User: Which surface of the target does the binder cover?

Target, the molybdopterin synthase sulfur carrier subunit from Xanthomonadales: MQVDVRYFAELSERAGSDQQRIQLTASTDAAALYARLQAEHGFRFPIQAMRVAVNGRLADWSQALDDGDEVCFLPPFSGG

Starting antibody Fv: VH: EVQLQQSGPELVKPGASVKISCKASGYDFEYSGMNWVKQSHGKNLEWIGLIDSGSGDTRYNQKFKGKATLTVDKSSRTAYMELLSLTSEDSAVYYCARDYIGDLGMDVWGAGTTVTVSS VL: DIQMTQTTSSLSASLGDRVTISCRASQDISNKLHWYQQKPDGTVNLLIFYTKIYESGVPSRFSGSGSGTDYSLTISNLEQEDIATYFCQQSYSLPSTFGGGTKLEIK

Here is the predicted structure of the unmutated complex.
């Protein structure tokens, strides 16, 4: 399955883009997706400091992802 | 649970100064920003500035530089805005508003503080 | 400074109606647009941030859309509690700026 990831604030700077299309195996949740992208881009925030939205709605990190989902990773406030 | 409690209404004379407080509760104050917003005549909203509640670093709307000074006291979890050299144009409702989202998203607002400048 | 224009300053509608509130930026703001509801008592709530991400507890009858310079807030199935003034805000460029507000009344 395929999902579209959106990055905001520090995450977009670190990733070098505000979006990324990701190929996933079945049974992937938002936390597992973030952990993979965190390793890839070196994101410094744990999921406990962040929020996630799926298709515009704030979601649990355990929410299973479906094909075509838009996943937004929302970092905490950062002064700079 | 998350609350911003602002100080009460102020009636002041032209040329005076006023310091408005905004006490935060129910969240980690240091990991957020505090915006200040002016509302004139019950309608127009103007962004005054932002203070990082952890570092104390500020960003101001250039229009309000020299008029407003933003500070925080981390131990009391309170943000302050001081308005200097008041004129009738400063009569407004002033809001504090938390930025916990980033990008100046104001997810929690105080109830507002009315400042009235009259002779 | 980026100017935010809400062309309709006041809007009258009936319970159950669908209304759309428009917000136009003087330049591309790359979806860094937030919507606020100010109740008659002065209480301000964030409804939508980044154009279409909904804050917790926002009823599903509220929706946001737009891109570039043109953004909108749609309220379907209007309820009495939706009487408020609605403001857009851009956060793309400092100073952050607000639209002039759209006051919604139920007739």
């Amino acid at each position: 399955m395929q999902v579209d990831v959106r990055y905001f604030a520090e995450l977009s700077e670190r990733a070098g883009s505000d979006q990324q299309r990701i190929q996933l195996t079945a049974s992937t949740d938002a936390a597992a997706l973030y952990a993979r992208l965190q390793a890839e881009h070196g994101f410094r925030f744990p999921i406990q400091a962040m929020r996630v939205a799926v298709n515009g709605r704030l979601a649990d990190w355990s929410q299973a992802l479906d094909d075509g989902d838009e996943v937004c990773f929302l970092p905490p406030f950062s002064g700079g | 649970e998350v609350q911003l409690q602002q100080s009460g209404p102020e009636l002041v004379k032209p040329g005076a100064s006023v310091k408005i407080s905004c006490k935060a509760s129910g969240y980690d104050f240091e990991y957020s920003g505090m915006n200040w917003v002016k509302q004139s005549h019950g309608k127009n909203l103007e962004w005054i500035g932002l203070i990082d509640s952890g570092s104390g670093d500020t960003r101001y709307n250039q229009k309000f530089k020299g008029k407003a000074t933003l500070t925080v006291d981390k131990s009391s979890r309170t943000a302050y805005m001081e308005l200097l050299s008041l004129t009738s144009e400063d009569s407004a409702v002033y809001y504090c508003a938390r930025d916990y989202i980033g990008d100046l998203g104001m997810d929690v607002w105080g109830a507002g503080t009315t400042v009235t400048v009259s002779s | 400074d980026i100017q935010m224009t809400q062309t309709t300053s006041s809007l009258s509608a009936s319970l159950g109606d669908r209304v759309t509130i428009s917000c136009r930026a003087s330049q591309d703001i790359s979806n860094k647009l937030h919507w606020y509801q100010q109740k008659p008592d002065g209480t301000v709530n964030l409804l939508i941030f980044y154009t279409k991400i909904y804050e917790s507890g926002v009823p599903s009858r509220f929706s946001g859309s737009g891109s570039g310079t043109d953004y909108s807030l749609t309220i379907s199935n209007l309820e009495q509690e939706d009487i408020a003034t609605y403001f857009c805000q851009q956060s793309y460029s400092l100073p952050s700026t607000f639209g002039g507000g759209t006051k919604l009344e139920i007739k």

Expert: It covers the C-terminal tail around Phe77 and a neighbouring patch including Phe8, Arg51 and Leu74. All structures and outcomes here are computed, not measured. Numbering is sequential along each chain; binder residues are marked heavy or light, and the rest are the target's. Each step is compared with the reference, the best design so far.

User: Heavy Ser32 grazes Phe77, heavy Asp99 packs against it, and heavy Tyr100 bonds to its backbone. With serine 32 to asparagine, aspartate 99 to serine and tyrosine 100 to leucine, is binding tightened or loosened?

Expert: Loosened, by the look of the prediction. Heavy Ser99 loses contact and heavy Leu100 lies against Arg51, so a poorer hold on Phe77 may be responsible.

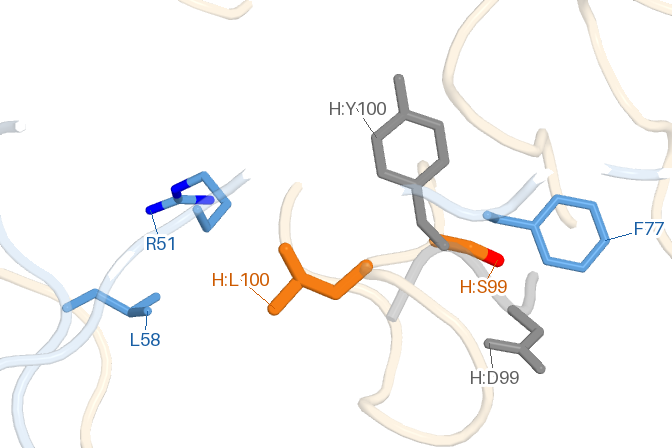
Heavy tyrosine 100 to leucine and aspartate 99 to serine near Arg51 and Phe77, with old side chains gray, new ones orange and target residues blue. These views use one predicted model apiece and draw its polar contacts as dashes; the text follows the consensus of the predictions, so the two can differ.

User: Heavy Asp52 and heavy Tyr100 contact Phe77; light Ser56 brushes Leu58. If the binder carried heavy aspartate 52 to phenylalanine, heavy tyrosine 100 to isoleucine and light serine 56 to tyrosine, would binding get stronger?

Expert: No, it is predicted to weaken. Heavy Phe52 reaches Gly79 and Gly80, and light Tyr56 rests on Leu58, but heavy Ile100 lacks the Phe77 backbone bond, which may outweigh both.

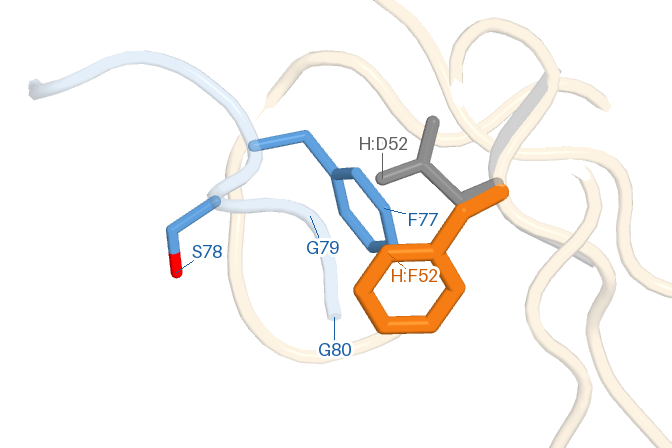
Heavy aspartate 52 to phenylalanine beside Phe77 through Gly80, with the old binder overlaid on the new pose.

User: Heavy Asp99 and heavy Gly102 touch Phe77, the glycine barely. Light Lys52 pairs with Glu70 but sits near Arg6. What happens with heavy aspartate 99 to glutamate, heavy glycine 102 to phenylalanine and light lysine 52 to asparagine?

Expert: Predicted binding increases, making this the reference. Heavy Phe102 packs against Ala9 and Phe77 and bonds to Pro75 through its backbone, while heavy Tyr100 gains a bond to Ala49. Heavy Glu99 stays on Phe77, and light Asn52 sheds both charge interactions. Burying the new ring plausibly helps, though three swaps share the credit.

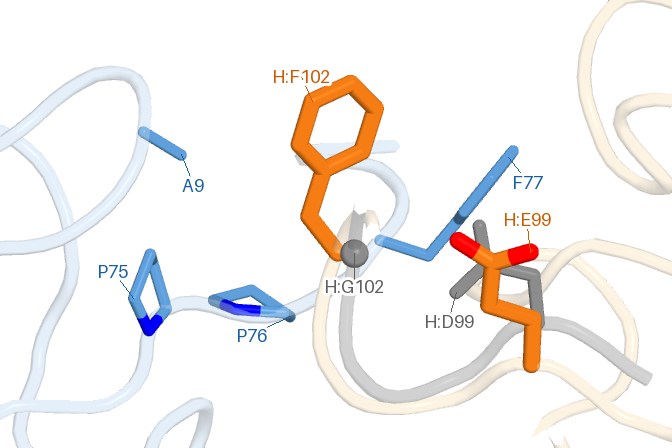
Heavy glycine 102 to phenylalanine and aspartate 99 to glutamate near Ala9, Pro75 and Phe77.

User: Heavy Gly33 skims Phe77. Does glycine 33 to alanine tighten or loosen binding?

Expert: It tightens in the model, and the reference now includes it. The added methyl meets Phe77, probably filling a small gap.

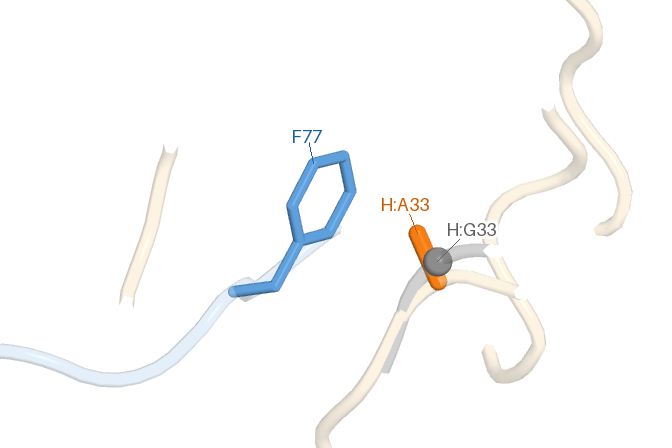
Heavy glycine 33 to alanine beside Phe77.

User: Light Asn52 grazes Gly56; light Tyr54 bonds to Gly56's backbone and leans on Arg57. Would asparagine 52 to phenylalanine with tyrosine 54 to valine strengthen binding?

Expert: No, it is expected to weaken. Light Val54 keeps the bond but leaves Arg57, and light Phe52 finds little to touch, apparently too little to compensate.

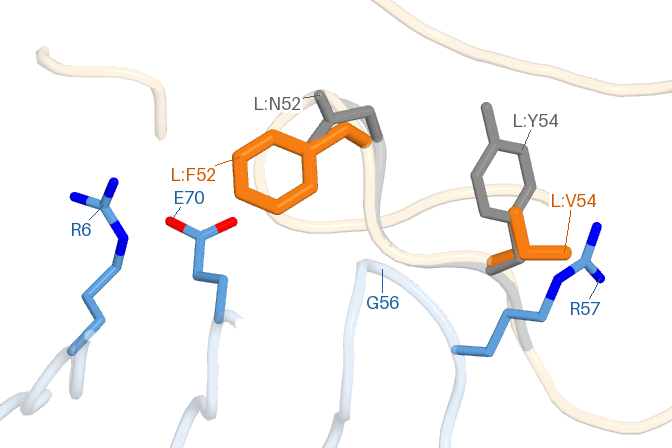
Light tyrosine 54 to valine and asparagine 52 to phenylalanine near Gly56, Arg57 and Glu70.

User: Heavy Tyr100 packs against Ala49 and Pro76 and bonds to the backbones of Ala49 and Phe77. What does tyrosine 100 to phenylalanine do?

Expert: Computed binding decreases sharply. The Phe77 bond survives, but the ring trades Ala49 and Pro76 for Arg51. Only the hydroxyl is removed, so its bond to Ala49 likely anchors the ring.

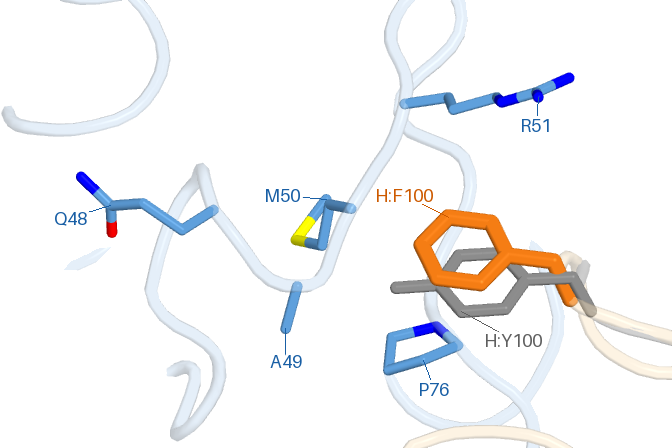
Heavy tyrosine 100 to phenylalanine near Ala49, Arg51 and Pro76.

User: Heavy Asp107 forms a salt bridge with Arg51, and light Tyr50 rests on Phe8. With heavy aspartate 107 to proline and light tyrosine 50 to threonine, is binding tighter or looser?

Expert: Much looser, the prediction suggests. The bridge disappears and the threonine hardly reaches Phe8; either loss could matter.

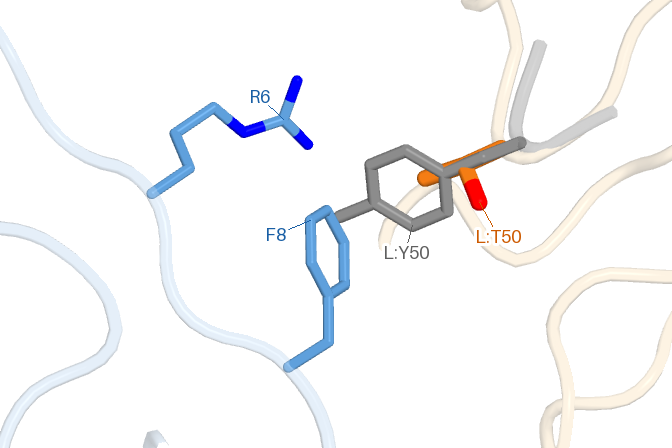
Light tyrosine 50 to threonine near Arg6 and Phe8.

User: Light Asn31 has no lasting target contact. Would asparagine 31 to lysine make binding stronger?

Expert: No, predicted binding stays about the same, presumably because the lysine finds no partner either. The reference stands.

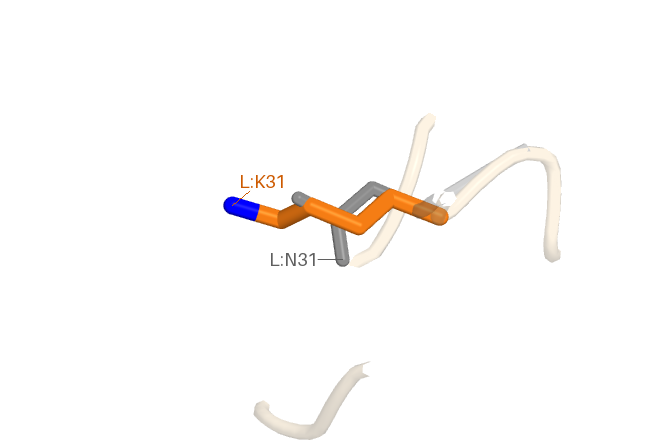
Light asparagine 31 to lysine, with no target residue close enough to draw.

User: Heavy Phe102 contacts Ala9, Pro75 and Phe77. What happens on reverting phenylalanine 102 to glycine?

Expert: Modelled binding drops steeply. The Pro75 backbone bond remains, but the ring's packing vanishes and heavy Tyr100 no longer rests on Ala49. This lone swap suggests the ring itself matters.

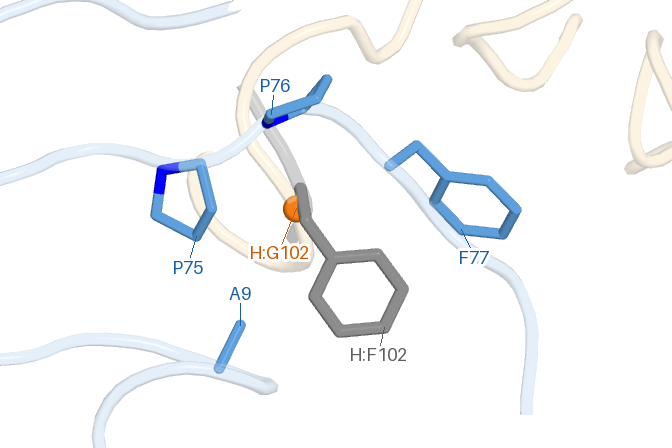
Heavy phenylalanine 102 to glycine near Ala9, Pro75 and Phe77.

User: Heavy Ser32 bonds to Phe77's backbone, heavy Phe102 sits as before, and light Ile53 brushes Ala53, Gly56 and Cys72. Do heavy serine 32 to tyrosine, heavy phenylalanine 102 to lysine and light isoleucine 53 to tyrosine tighten or loosen binding?

Expert: They loosen it in the model. Light Tyr53 gains hydrogen bonds to Arg6 and Glu70, and heavy Tyr32 meets Pro76. But heavy Lys102 loses Ala9 and Pro75, perhaps because a flexible, charged chain suits that nonpolar spot poorly.

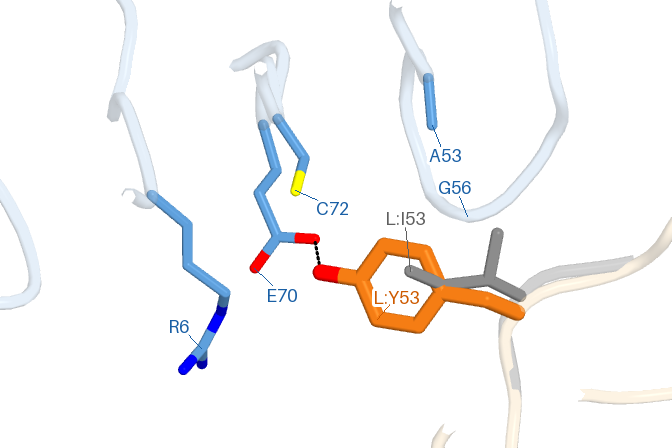
Light isoleucine 53 to tyrosine near Arg6, Glu70 and Cys72.

User: Heavy Ser32, heavy Tyr100 and heavy Phe102 all contact Phe77. Would serine 32 to glutamine, tyrosine 100 to histidine and phenylalanine 102 to tyrosine strengthen binding?

Expert: No, it is predicted to weaken greatly. Heavy Tyr102 preserves the ring's contacts, but heavy Gln32 loses its backbone bond and heavy His100 gives up Ala49 and Pro76. The missing anchor at Ala49 is again a suspect.

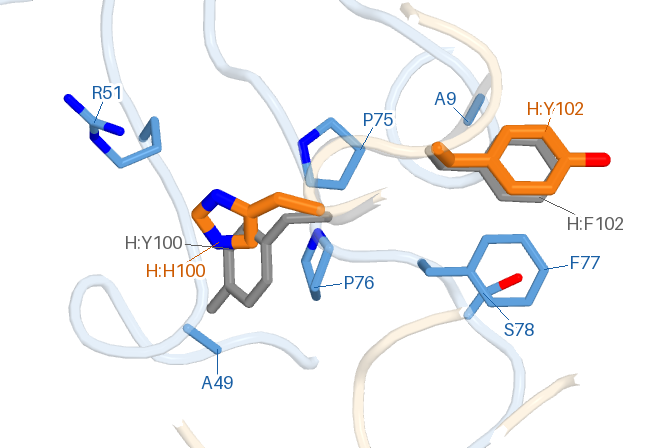
Heavy tyrosine 100 to histidine and phenylalanine 102 to tyrosine near Ala49, Arg51 and Phe77.

User: Heavy Ser32 has that Phe77 bond, while heavy Ser53 has no steady contact. What happens with serine 32 to alanine and serine 53 to glycine?

Expert: Expected binding increases, giving a new reference. Heavy Ala32 only grazes Phe77 and heavy Gly53 stays clear, but heavy Tyr31 gains backbone bonds to Phe77 and Ser78. Smaller residues may let that loop settle against the tail.

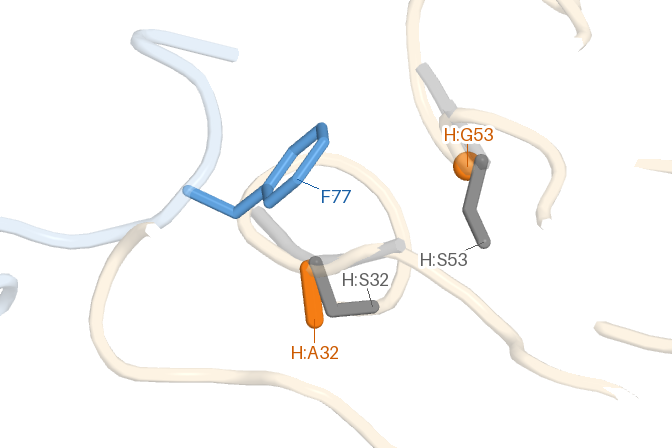
Heavy serine 32 to alanine and serine 53 to glycine, with Phe77.

User: Heavy Asp52 touches Phe77, heavy Asp107 pairs with Arg51, and light Phe49 covers Leu58 and Leu74. With heavy aspartate 52 to asparagine, heavy aspartate 107 to glutamate and light phenylalanine 49 to tyrosine, is binding tightened or loosened?

Expert: Greatly loosened, going by the prediction. The salt bridge goes, light Tyr49 loses Leu58, and heavy Asn52 barely meets Phe77. These sites seem to need exact geometry as well as similar chemistry.

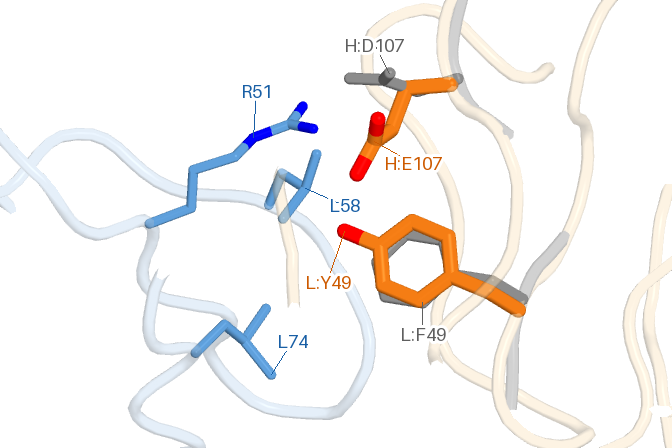
Light phenylalanine 49 to tyrosine and heavy aspartate 107 to glutamate near Arg51, Leu58 and Leu74.

User: Heavy Leu50 packs against Phe77, light Phe49 against Leu58 and Leu74, and light Ile53 against Gly56. Would heavy leucine 50 to tyrosine, light phenylalanine 49 to leucine and light isoleucine 53 to valine strengthen binding?

Expert: No, modelled binding is far weaker. Heavy Tyr50 keeps Phe77 and light Val53 meets Leu58, but light Leu49 loses Leu74, and heavy Tyr100 its Ala49 bond. The interface may have shifted.

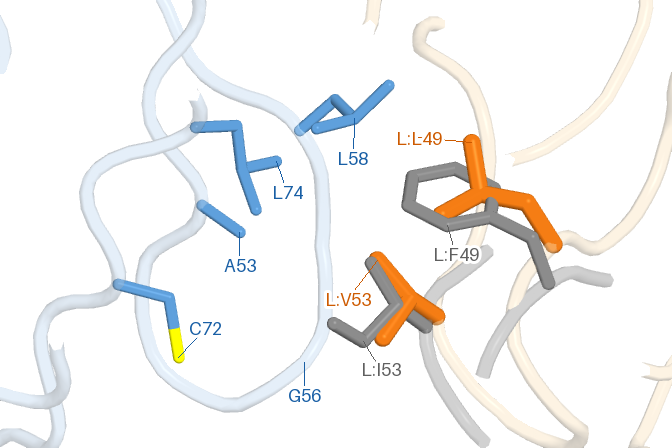
Light isoleucine 53 to valine and phenylalanine 49 to leucine near Gly56, Leu58 and Leu74.

User: Heavy Asp52 and heavy Phe102 both touch Phe77. What follows from aspartate 52 to isoleucine with phenylalanine 102 to leucine?

Expert: Predicted binding falls a long way. Both still touch Phe77, but the Pro75 bond goes, and heavy Tyr31 loses Ser78 through Gly80. The new shapes may displace the tail.

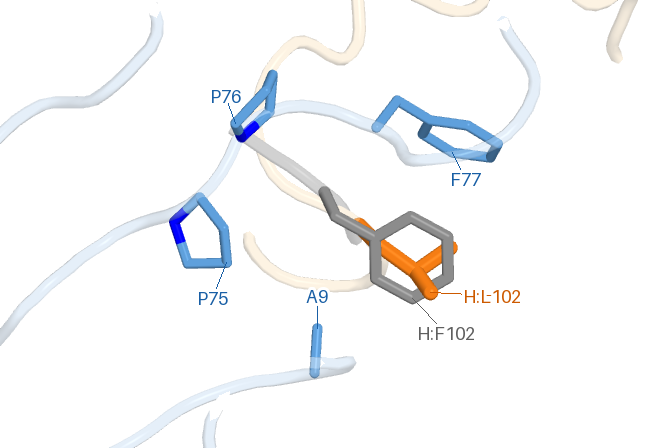
Heavy phenylalanine 102 to leucine near Ala9, Pro75 and Phe77.

User: Light Tyr50 meets Phe8, light Tyr54 contacts Gly56 and Arg57, and light Glu55 skims Leu58. Do tyrosine 50 to tryptophan, tyrosine 54 to leucine and glutamate 55 to arginine tighten or loosen binding?

Expert: They loosen it markedly in the model. The contacts persist, and light Leu54 even adds a backbone bond to Leu58, so they don't explain the result.

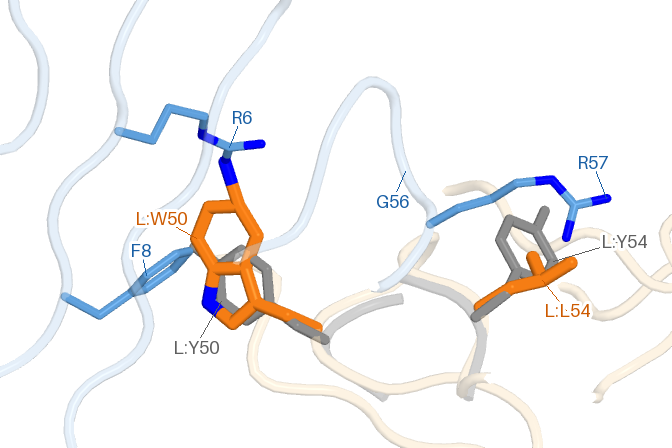
Light tyrosine 54 to leucine and tyrosine 50 to tryptophan near Phe8, Gly56 and Arg57.

User: Heavy Ala33 and heavy Phe102 both pack against Phe77. Would alanine 33 to valine with phenylalanine 102 to isoleucine make binding stronger?

Expert: No, it is expected to be much weaker. Heavy Ile102 loses Ala9 and Pro75, and Phe77 parts from heavy Leu50 and heavy Asp52. The branched side chains may crowd it out.

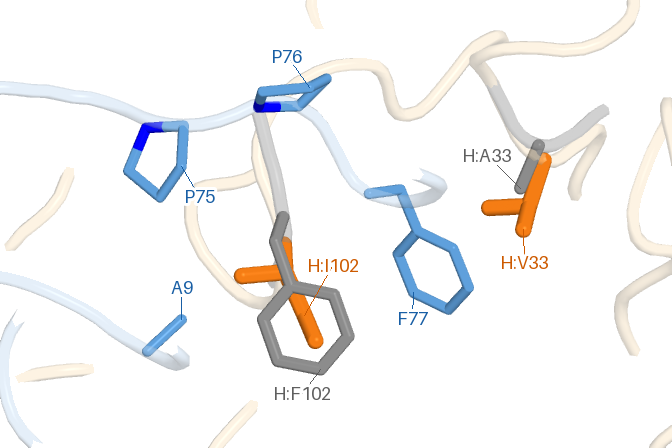
Heavy phenylalanine 102 to isoleucine and alanine 33 to valine near Ala9, Pro75 and Phe77.

User: Which design is best overall?

Expert: The one carrying heavy Ala32, Ala33, Gly53, Glu99 and Phe102 with light Asn52. Its interface is confidently modelled, and it is predicted to bind far better than the start.

Its sequence: VH: EVQLQQSGPELVKPGASVKISCKASGYDFEYAAMNWVKQSHGKNLEWIGLIDGGSGDTRYNQKFKGKATLTVDKSSRTAYMELLSLTSEDSAVYYCAREYIFDLGMDVWGAGTTVTVSS VL: DIQMTQTTSSLSASLGDRVTISCRASQDISNKLHWYQQKPDGTVNLLIFYTNIYESGVPSRFSGSGSGTDYSLTISNLEQEDIATYFCQQSYSLPSTFGGGTKLEIK

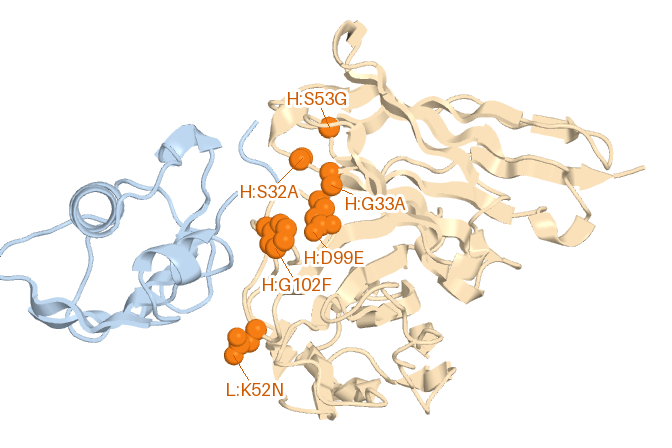
The final complex, with the target pale blue, the binder pale orange and side chains that differ from the start as orange spheres.

User: What does this target want from a binder?

Expert: The predictions favor enclosing Phe77, with phenylalanine at heavy 102 and a small alanine at heavy 33, while heavy Tyr31 bonds to the tail's backbone. Heavy 100 calls for tyrosine, whose hydroxyl reaches Ala49. Less certainly, since these changed only in combination, they favor small residues at heavy 32 and 53, aspartate at heavy 107 facing Arg51, and light Phe49, Tyr50 and Tyr54 over Leu74, Phe8 and Arg57. They argue against removing the ring at heavy 102 or the hydroxyl at heavy 100, and against trading those anchors for extra contacts at the edge.